# Reading a nanobody interface on a DUF2190 protein

The surface we are looking at is a patch of strands and loops, where aromatic and aliphatic side chains lie among charged ones. It belongs to a DUF2190 domain-containing protein from the Bacteroidota/Chlorobiota group, and the binder covering it is a nanobody. Every structure and binding outcome here comes from computer prediction, and none has been measured.

Target sequence: MAIPSKTFQPTLTLTIKATMDLPAYRFVDYQGKLCDDNQKALGVCVGKWSSGSYAGIIVLGTAIVEAGGTINAGDKVASDAYGRAKVATTGEVNGRALNSANIGEFVRILLVP

Starting nanobody: QVQLVESGGGLVQAGGSLRLSCGASGTTSSIYYMGWYRQASGKQRELVASINDDGIANYADSVKGRFTISRDNAKNTVYLQMNSLKPEDTAVYYCKAITVSGQRIDDYWGQGTQVTVSS

The predicted pose of the binder on its target:
């Protein structure tokens, strides 16, 4: 039996209406759209959702987000313009990175409301 | 359990081309991410190119315009077309896959294939 490399553990998932097509593993805002640069996320979608559907959004616990740049474990994490994880410099912090990642890889995020 | 097998490495003169392939087998899990990394002797492993299951690619600055990543999702295979090779591209090239199954994320690495670019 293989031992997984990492897991994510949602503790609360909300349903909101997607107001655009949502790619998997991205930050989603309070209006059901992909987060813009430095925008505070409601949470993370784990699947793809079509515009108009009711998306499951992880709002508490840990989630996996596609990295939009280089991230190191422990970094404060914000959204880039495409809802990917980046190192926070200014603006809203959506969580803390639990692993290091290169662009396109996954970073596990401890979500911060 | 995913097994990754790289092929296509070898010795080539500067200015030449090689095409690397990496086939993934051994799982029914969705393969979200496939990528190529390289490690030159005495250096850290670095990302060369990656592609997700939607076909969105990323490239290291040092290879943009010269290397092209592509994938065939039906075959769970990723390719790296390397053109205009330079001696500094000499490295062991590794394939990486990231799978998602429910709440599990697993990273898999190939054994690597040597690429040597002679002047």
């Amino acid at each position: 039996m293989a031992i997984p490399s990492k897991t994510f553990q949602p503790t609360l998932t909300l349903t909101i209406k997607a107001t655009m097509d949502l790619p998997a593993y991205r930050f989603v805002d309070y209006q059901g759209k992909l987060c813009d640069d430095n925008q505070k996320a409601l949470g993370v979608c784990v699947g793809k959702w079509s515009s108009g559907s009711y998306a499951g959004i992880i709002v508490l616990g840990t989630a996996i987000v596609e990295a939009g740049g280089t991230i190191n474990a422990g970094d404060k994490v914000a959204s880039d313009a495409y809802g990917r994880a980046k190192v926070a410099t200014t603006g809203e912090v959506n969580g803390r990175a639990l692993n290091s990642a290169n662009i396109g890889e996954f970073v596990r995020i401890l979500l911060v409301p | 359990q995913v097994q990754l097998v790289e092929s296509g490495g070898g010795l080539v003169q500067a200015g030449g081309s090689l095409r690397l392939s990496c086939g993934a087998s051994g799982t029914t899990s969705s393969i979200y991410y496939m990528g190529w990394y390289r490690q030159a002797s005495g250096k850290q492993r670095e990302l060369v190119a990656s592609i997700n299951d939607d076909g969105i690619a990323n490239y290291a600055d040092s290879v943009k315009g010269r290397f092209t990543i592509s994938r065939d999702n039906a075959k769970n295979t990723v390719y790296l077309q390397m053109n205009s090779l330079k001696p500094e591209d000499t490295a062991v090239y590794y394939c990486k896959a990231i799978t998602v199954s429910g709440q599990r994320i697993d990273d898999y690495w190939g054994q690597g294939t040597q690429v040597t670019v002679s002047s």

Numbering runs sequentially along each chain, with no antibody scheme. At the outset, the binder's CDR1 rests against target Y25, F106, G104 and E105. CDR2 reaches target K48 and I103, while CDR3 stretches from target E105 across F106 and I64 to F8 and K6.

Edits always refer to the binder. We compare each variant with the parent sequence, meaning the best design so far.

## 1. I56W and K96R

We begin with I56W in CDR2 and K96R in CDR3, and predicted binding is far weaker. In the parent sequence, binder I56 only grazes target R26, and binder K96 forms a salt bridge with target E105. The variant has no reliable placement on the target. Both new side chains are bulkier, but we cannot tell which causes the trouble. Neither is kept.

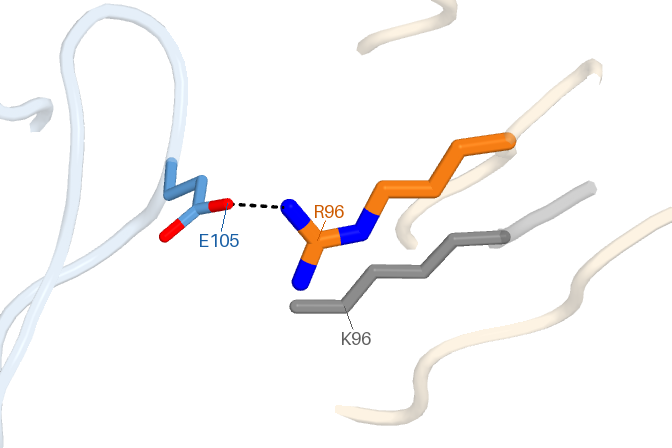
K96R beside target E105, with the old side chain in gray, the new one in orange and target residues in blue. Dashes in these pictures mark polar contacts in a single prediction; the text follows the consensus of the predictions, so the two can differ.

## 2. S30G

S30G, in CDR1, is predicted to stabilize the complex greatly. Neither serine nor glycine makes lasting contact with the target, so the changes lie elsewhere. Binder N52 gains a hydrogen bond to target E66, binder V100 reaches target I64, and binder I105 picks up target T7 while leaving F106. Glycine permits unusual backbone angles, which may let the loop settle more comfortably. This becomes the parent sequence.

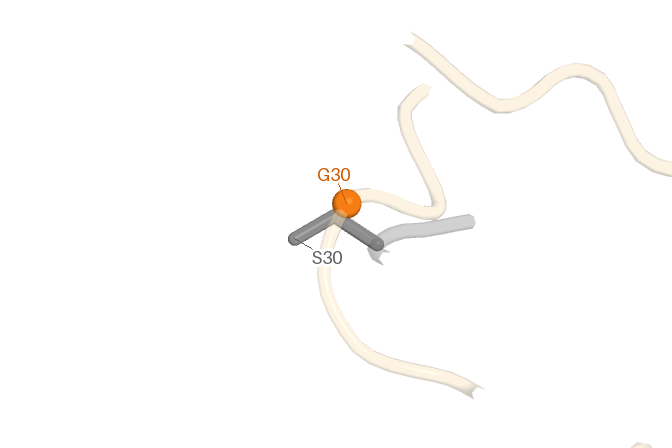
S30G, with no target residue near enough to be drawn.

## 3. G102S

With G102S in CDR3, the modelled interaction gets much weaker. Either residue merely brushes target F8, yet binder I105, further along the loop, loses its packing against target T7 and F8. Perhaps the loop needs glycine's flexibility here to lie along the target. We keep G102.

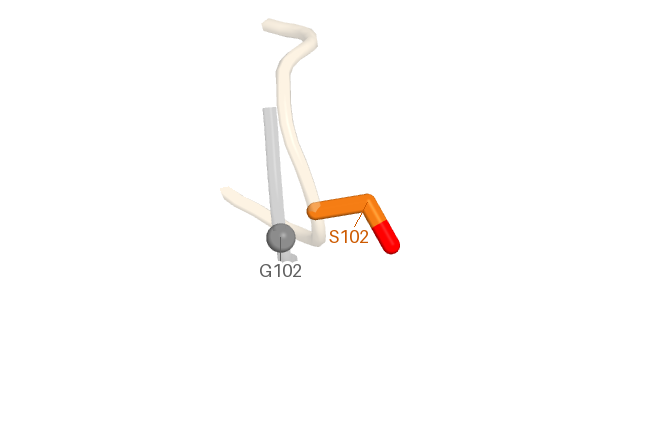
G102S, shown without target residues because none lies close enough.

## 4. V100T

The CDR3 edit V100T is predicted to bind more weakly. Valine nestles among target Y25, I64 and F106; threonine keeps the aromatic partners but loses I64. Binder N52 also loses its hydrogen bond to target E66, and binder Q103 its backbone bond to target F8, despite new packing elsewhere, including against target I3. The two side chains are similar in shape, so the likely cost is a hydroxyl in a greasy spot. Valine stays.

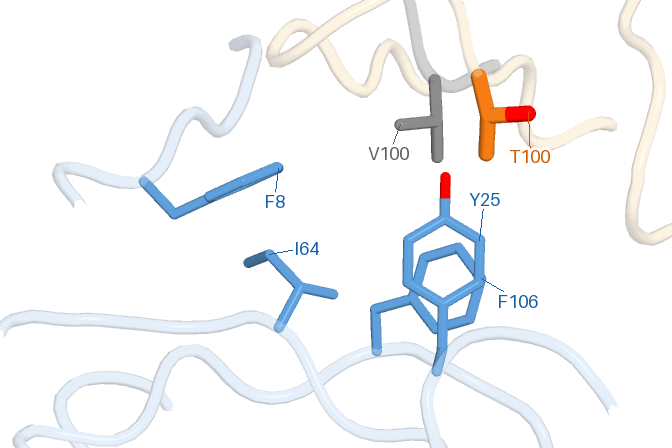
V100T among target F8, Y25, I64 and F106.

## 5. N52Q

Lengthening a CDR2 side chain with N52Q is predicted to destabilize the complex severely. Glutamine retains the hydrogen bond to target E66 and adds one to the backbone of target G104. But the whole binder shifts. It makes new CDR3 contacts, while binder D53 loses its salt bridge to target K48 and binder Q103 its backbone bond to target F8. The extra length seems to be accommodated at the expense of the wider interface, and the edit is dropped.

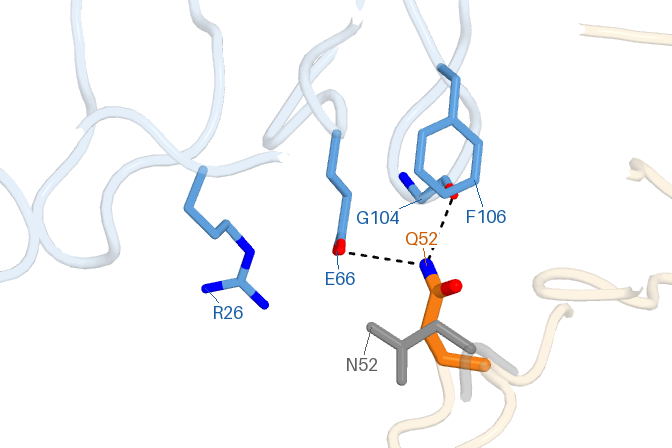
N52Q with target R26, E66, G104 and F106.

## 6. N52Y and Q103F

Now N52Y in CDR2 comes with Q103F in CDR3, and predicted binding is much weaker. In the parent sequence, binder N52 hydrogen-bonds to target E66, while binder Q103 pairs backbones with target F8 and leans against F8 and P10. With both aromatic rings installed, the binding arrangement is too uncertain to read. Crowding at position 52 would fit the glutamine result, though the edits cannot be separated. Both are discarded.

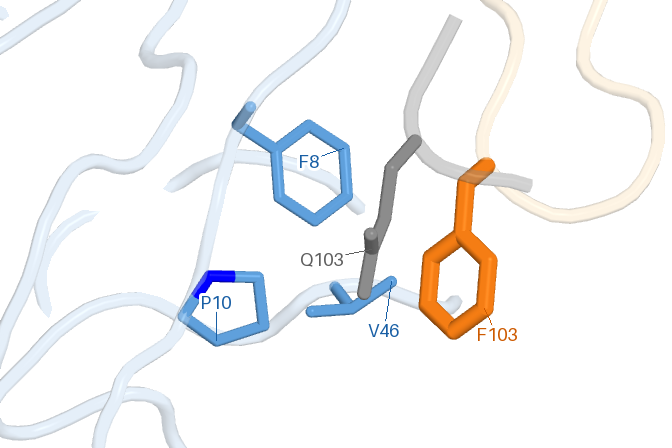
Q103F near target F8, P10 and V46.

## 7. Y32S and D106T

Pairing Y32S in CDR1 with D106T in CDR3 makes the modelled interaction weaker. Binder Y32 covers target A24 and F106, whereas the small serine reaches only F106. Binder D106 has a marginal contact with target S5, and threonine has no steady partner. Binder Q103 also leaves target F8 and P10 for a backbone hydrogen bond to target R108. Losing the ring is a plausible cost, but either edit could contribute. The parent sequence stands.

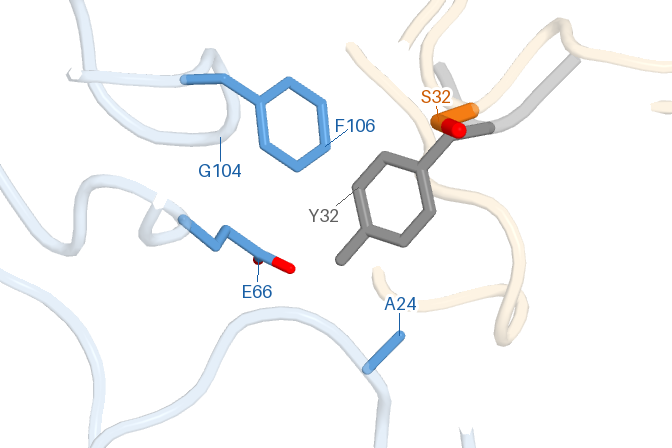
Y32S with target A24, E66, G104 and F106.

## 8. R104E and I105M

These neighbouring CDR3 edits, R104E and I105M, are predicted to destabilize the complex. Binder R104 hydrogen-bonds to target S5; glutamate gives that up and only skims target I64 and R108. Binder I105 pairs backbones with target K6 and fits against K6, T7, F8 and I64. Methionine keeps only I64 and adds target F106. Together the edits appear to peel CDR3 from the target's N-terminal stretch, and neither goes forward.

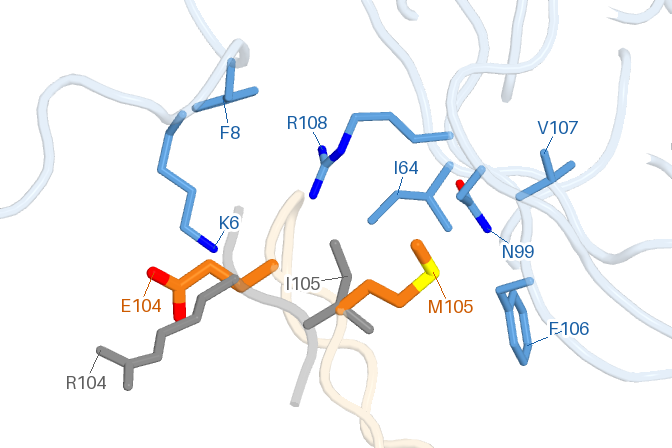
I105M and R104E, with target residues including K6, F8, I64, F106 and R108.

## 9. I98M

For I98M in CDR3, predicted binding is weaker. Isoleucine and methionine both sit against target E105 and F106, so the contacts do not explain the difference. A branched, less flexible side chain may simply fit this spot better. We retain isoleucine.

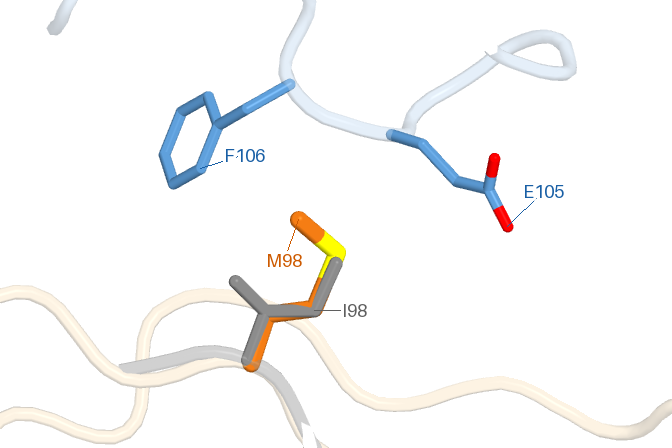
I98M against target E105 and F106.

## 10. N52H

Back in CDR2, the N52H variant is predicted to bind more weakly. Histidine touches target E66 and G104 but lacks asparagine's hydrogen bond to E66. The binder shifts much as it does with glutamine, again breaking the salt bridge from binder D53 to target K48 and the backbone bond from binder Q103 to target F8. This suggests there is little room for a larger residue, and asparagine remains.

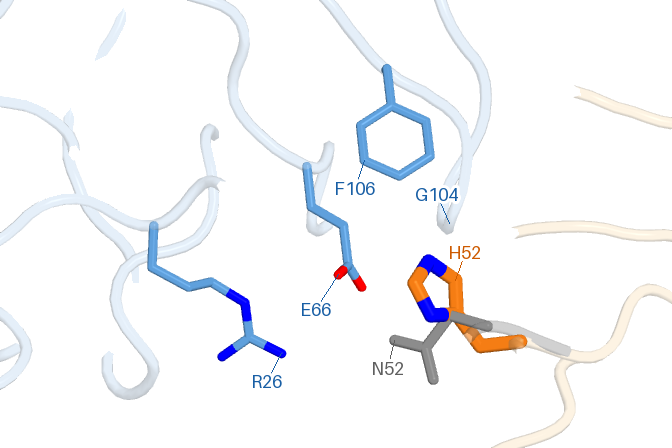
N52H with target R26, E66, G104 and F106.

## 11. K96R and Q103R

With K96R and Q103R together in CDR3, the modelled interaction gets far weaker. The edits replace the lysine that pairs with target E105 and the glutamine lying against target F8 and P10, and no dependable bound structure emerges. Both variants containing K96R behave this way, which casts suspicion on it, but each carries a second edit. We keep the parent sequence.

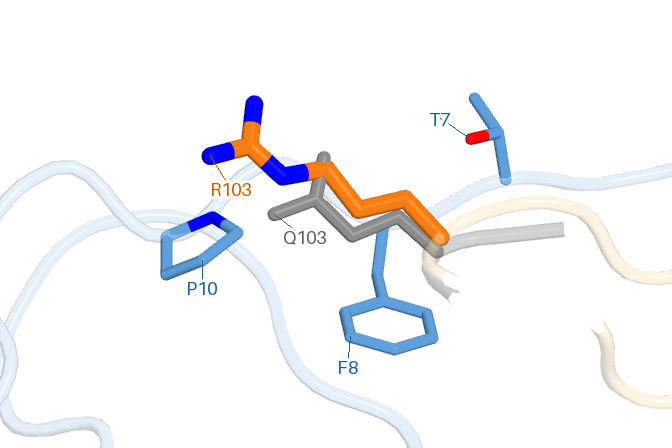
Q103R near target T7, F8 and P10.

## 12. N52G and N58F

Two CDR2 edits, N52G and N58F, are predicted to destabilize the complex greatly. Glycine has no side chain to bond with target E66, while phenylalanine preserves the contact that binder N58 makes with target I103. CDR3 also loosens from target K6, F8 and P10. The missing hydrogen bond is a reasonable suspect, though phenylalanine is not tested alone. Both edits are set aside.

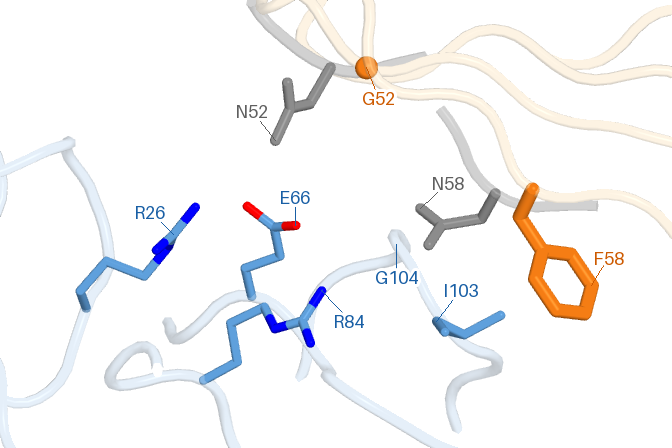
N58F and N52G with target R26, E66, R84, I103 and G104.

## 13. S50T and D54K

Still in CDR2, S50T with D54K leaves predicted binding far weaker. Binder S50 lies at the fringe of target I103, and binder D54 forms a salt bridge with target K48. The variant cannot be positioned with any certainty. A lysine facing another lysine would be expected to repel it, but threonine's extra methyl may matter too. Neither edit is adopted.

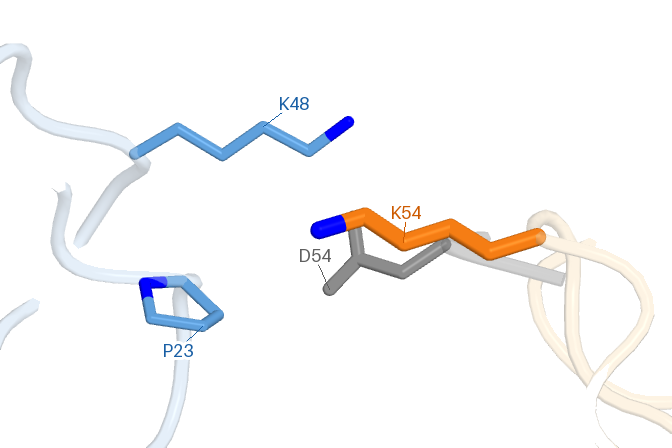
D54K near target P23 and K48.

## 14. Y33Q

The Y33Q variant, edited in CDR1, is predicted to bind much more weakly. Tyrosine lies across target G104 and E105, and glutamine trades that packing for a hydrogen bond to the G104 backbone. Binder K96 and I98 both lose hold of target E105, and binder V100 leaves target I64. The flat ring probably supports this whole cluster, so it stays.

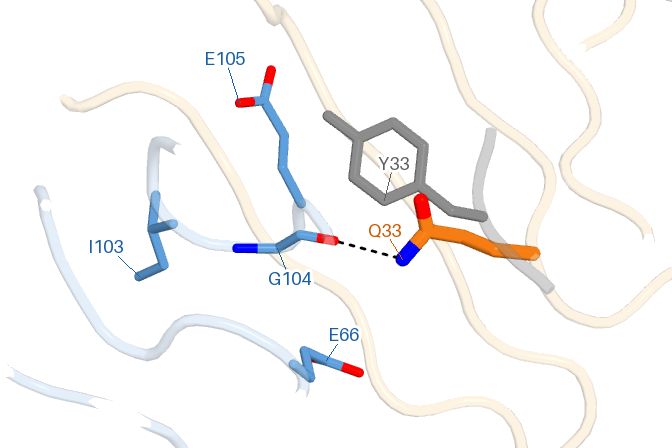
Y33Q with target E66, I103, G104 and E105.

## 15. I105Y

With I105Y in CDR3, the modelled interaction gets stronger. Tyrosine preserves the backbone bond to target K6 and the packing against K6, T7, F8 and I64, and it extends to target R108. An aromatic ring can lie favorably against arginine, so the gain plausibly comes from adding surface while keeping the existing fit. This is our new parent sequence.

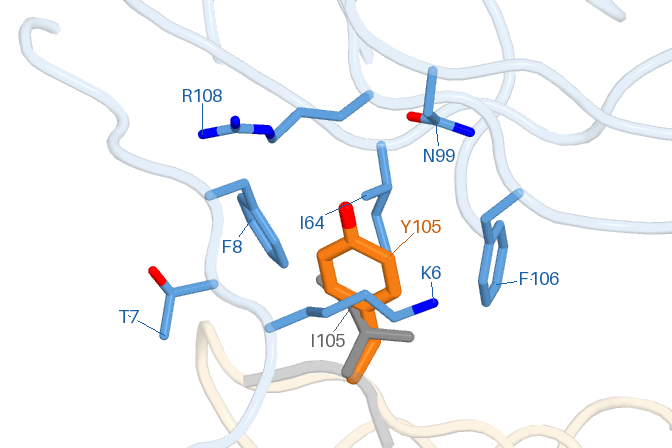
I105Y among target K6, T7, F8, I64, N99, F106 and R108.

## 16. D54E

D54E, in CDR2, leaves predicted binding essentially unchanged. In the current parent sequence, binder D54 is only loosely near target P23 and R26. Glutamate keeps the negative charge and rests against P23, with no evident benefit from its extra reach. We stay with aspartate.

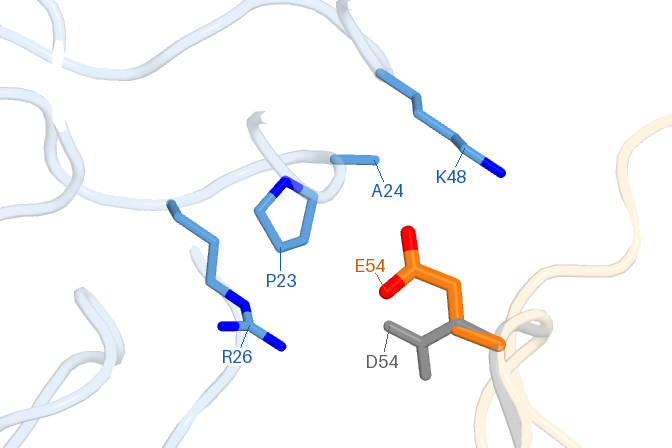
D54E with target P23, A24, R26 and K48.

## 17. A57P and N58Y

The adjacent CDR2 edits A57P and N58Y are predicted to stabilize the complex. Position 57 has no steady target contact before or after, and tyrosine, like asparagine, meets target I103. Elsewhere, binder Y32 gains packing with target Y25 and loses a hydrogen bond to target E66. Proline may stiffen the backbone and the ring may cover I103 better, but we cannot apportion the credit. Both edits are carried forward.

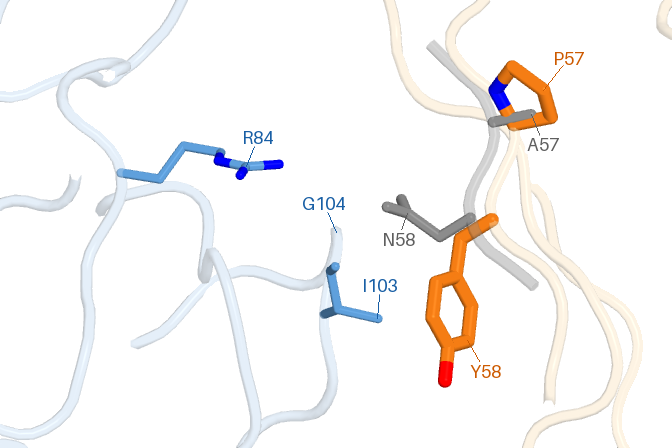
N58Y and A57P with target R84, I103 and G104.

## What this target asks of a binder

The best design overall carries S30G, A57P, N58Y and I105Y. Its interface is modelled with confidence, and its predicted binding is far stronger than that of the starting nanobody.

Final nanobody: QVQLVESGGGLVQAGGSLRLSCGASGTTSGIYYMGWYRQASGKQRELVASINDDGIPYYADSVKGRFTISRDNAKNTVYLQMNSLKPEDTAVYYCKAITVSGQRYDDYWGQGTQVTVSS

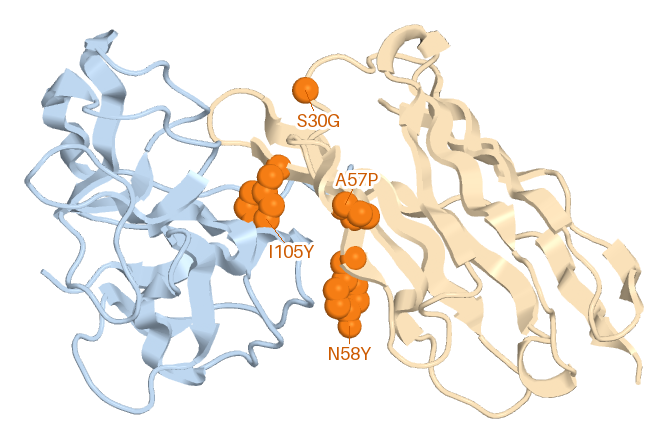
The whole final complex, with the target in pale blue, the binder in pale orange and side chains that differ from the start as orange spheres.

The predictions favor a hydrophobic centre, with binder I98 and V100 as branched side chains over target F106 and its neighbours. They favor tyrosine at binder 33, across target G104 and E105, and at binder 105, reaching from target K6 to R108. Tyrosines at binder 32 and 58 also belong to the best design, although their effects are not isolated.

Around that centre, the favored polar contacts join binder N52 to target E66, binder K96 and framework Y37 to target E105, and binder D53, D54 and D107 to target K48, R26 and K6 respectively. Either acidic residue serves at binder 54. CDR3 pairs its backbone with target F8 and K6 through binder 103 and 105, and glycine is preferred at binder 30 and 102, probably for loop shape.

The predictions argue against enlarging binder N52, making V100 polar, putting methionine at 98 or removing the ring at 33. On weaker evidence from paired edits, they also discourage glycine at 52, lysine at 54 and arginine at 96. Above all, they favor new contacts that leave the existing ones in place.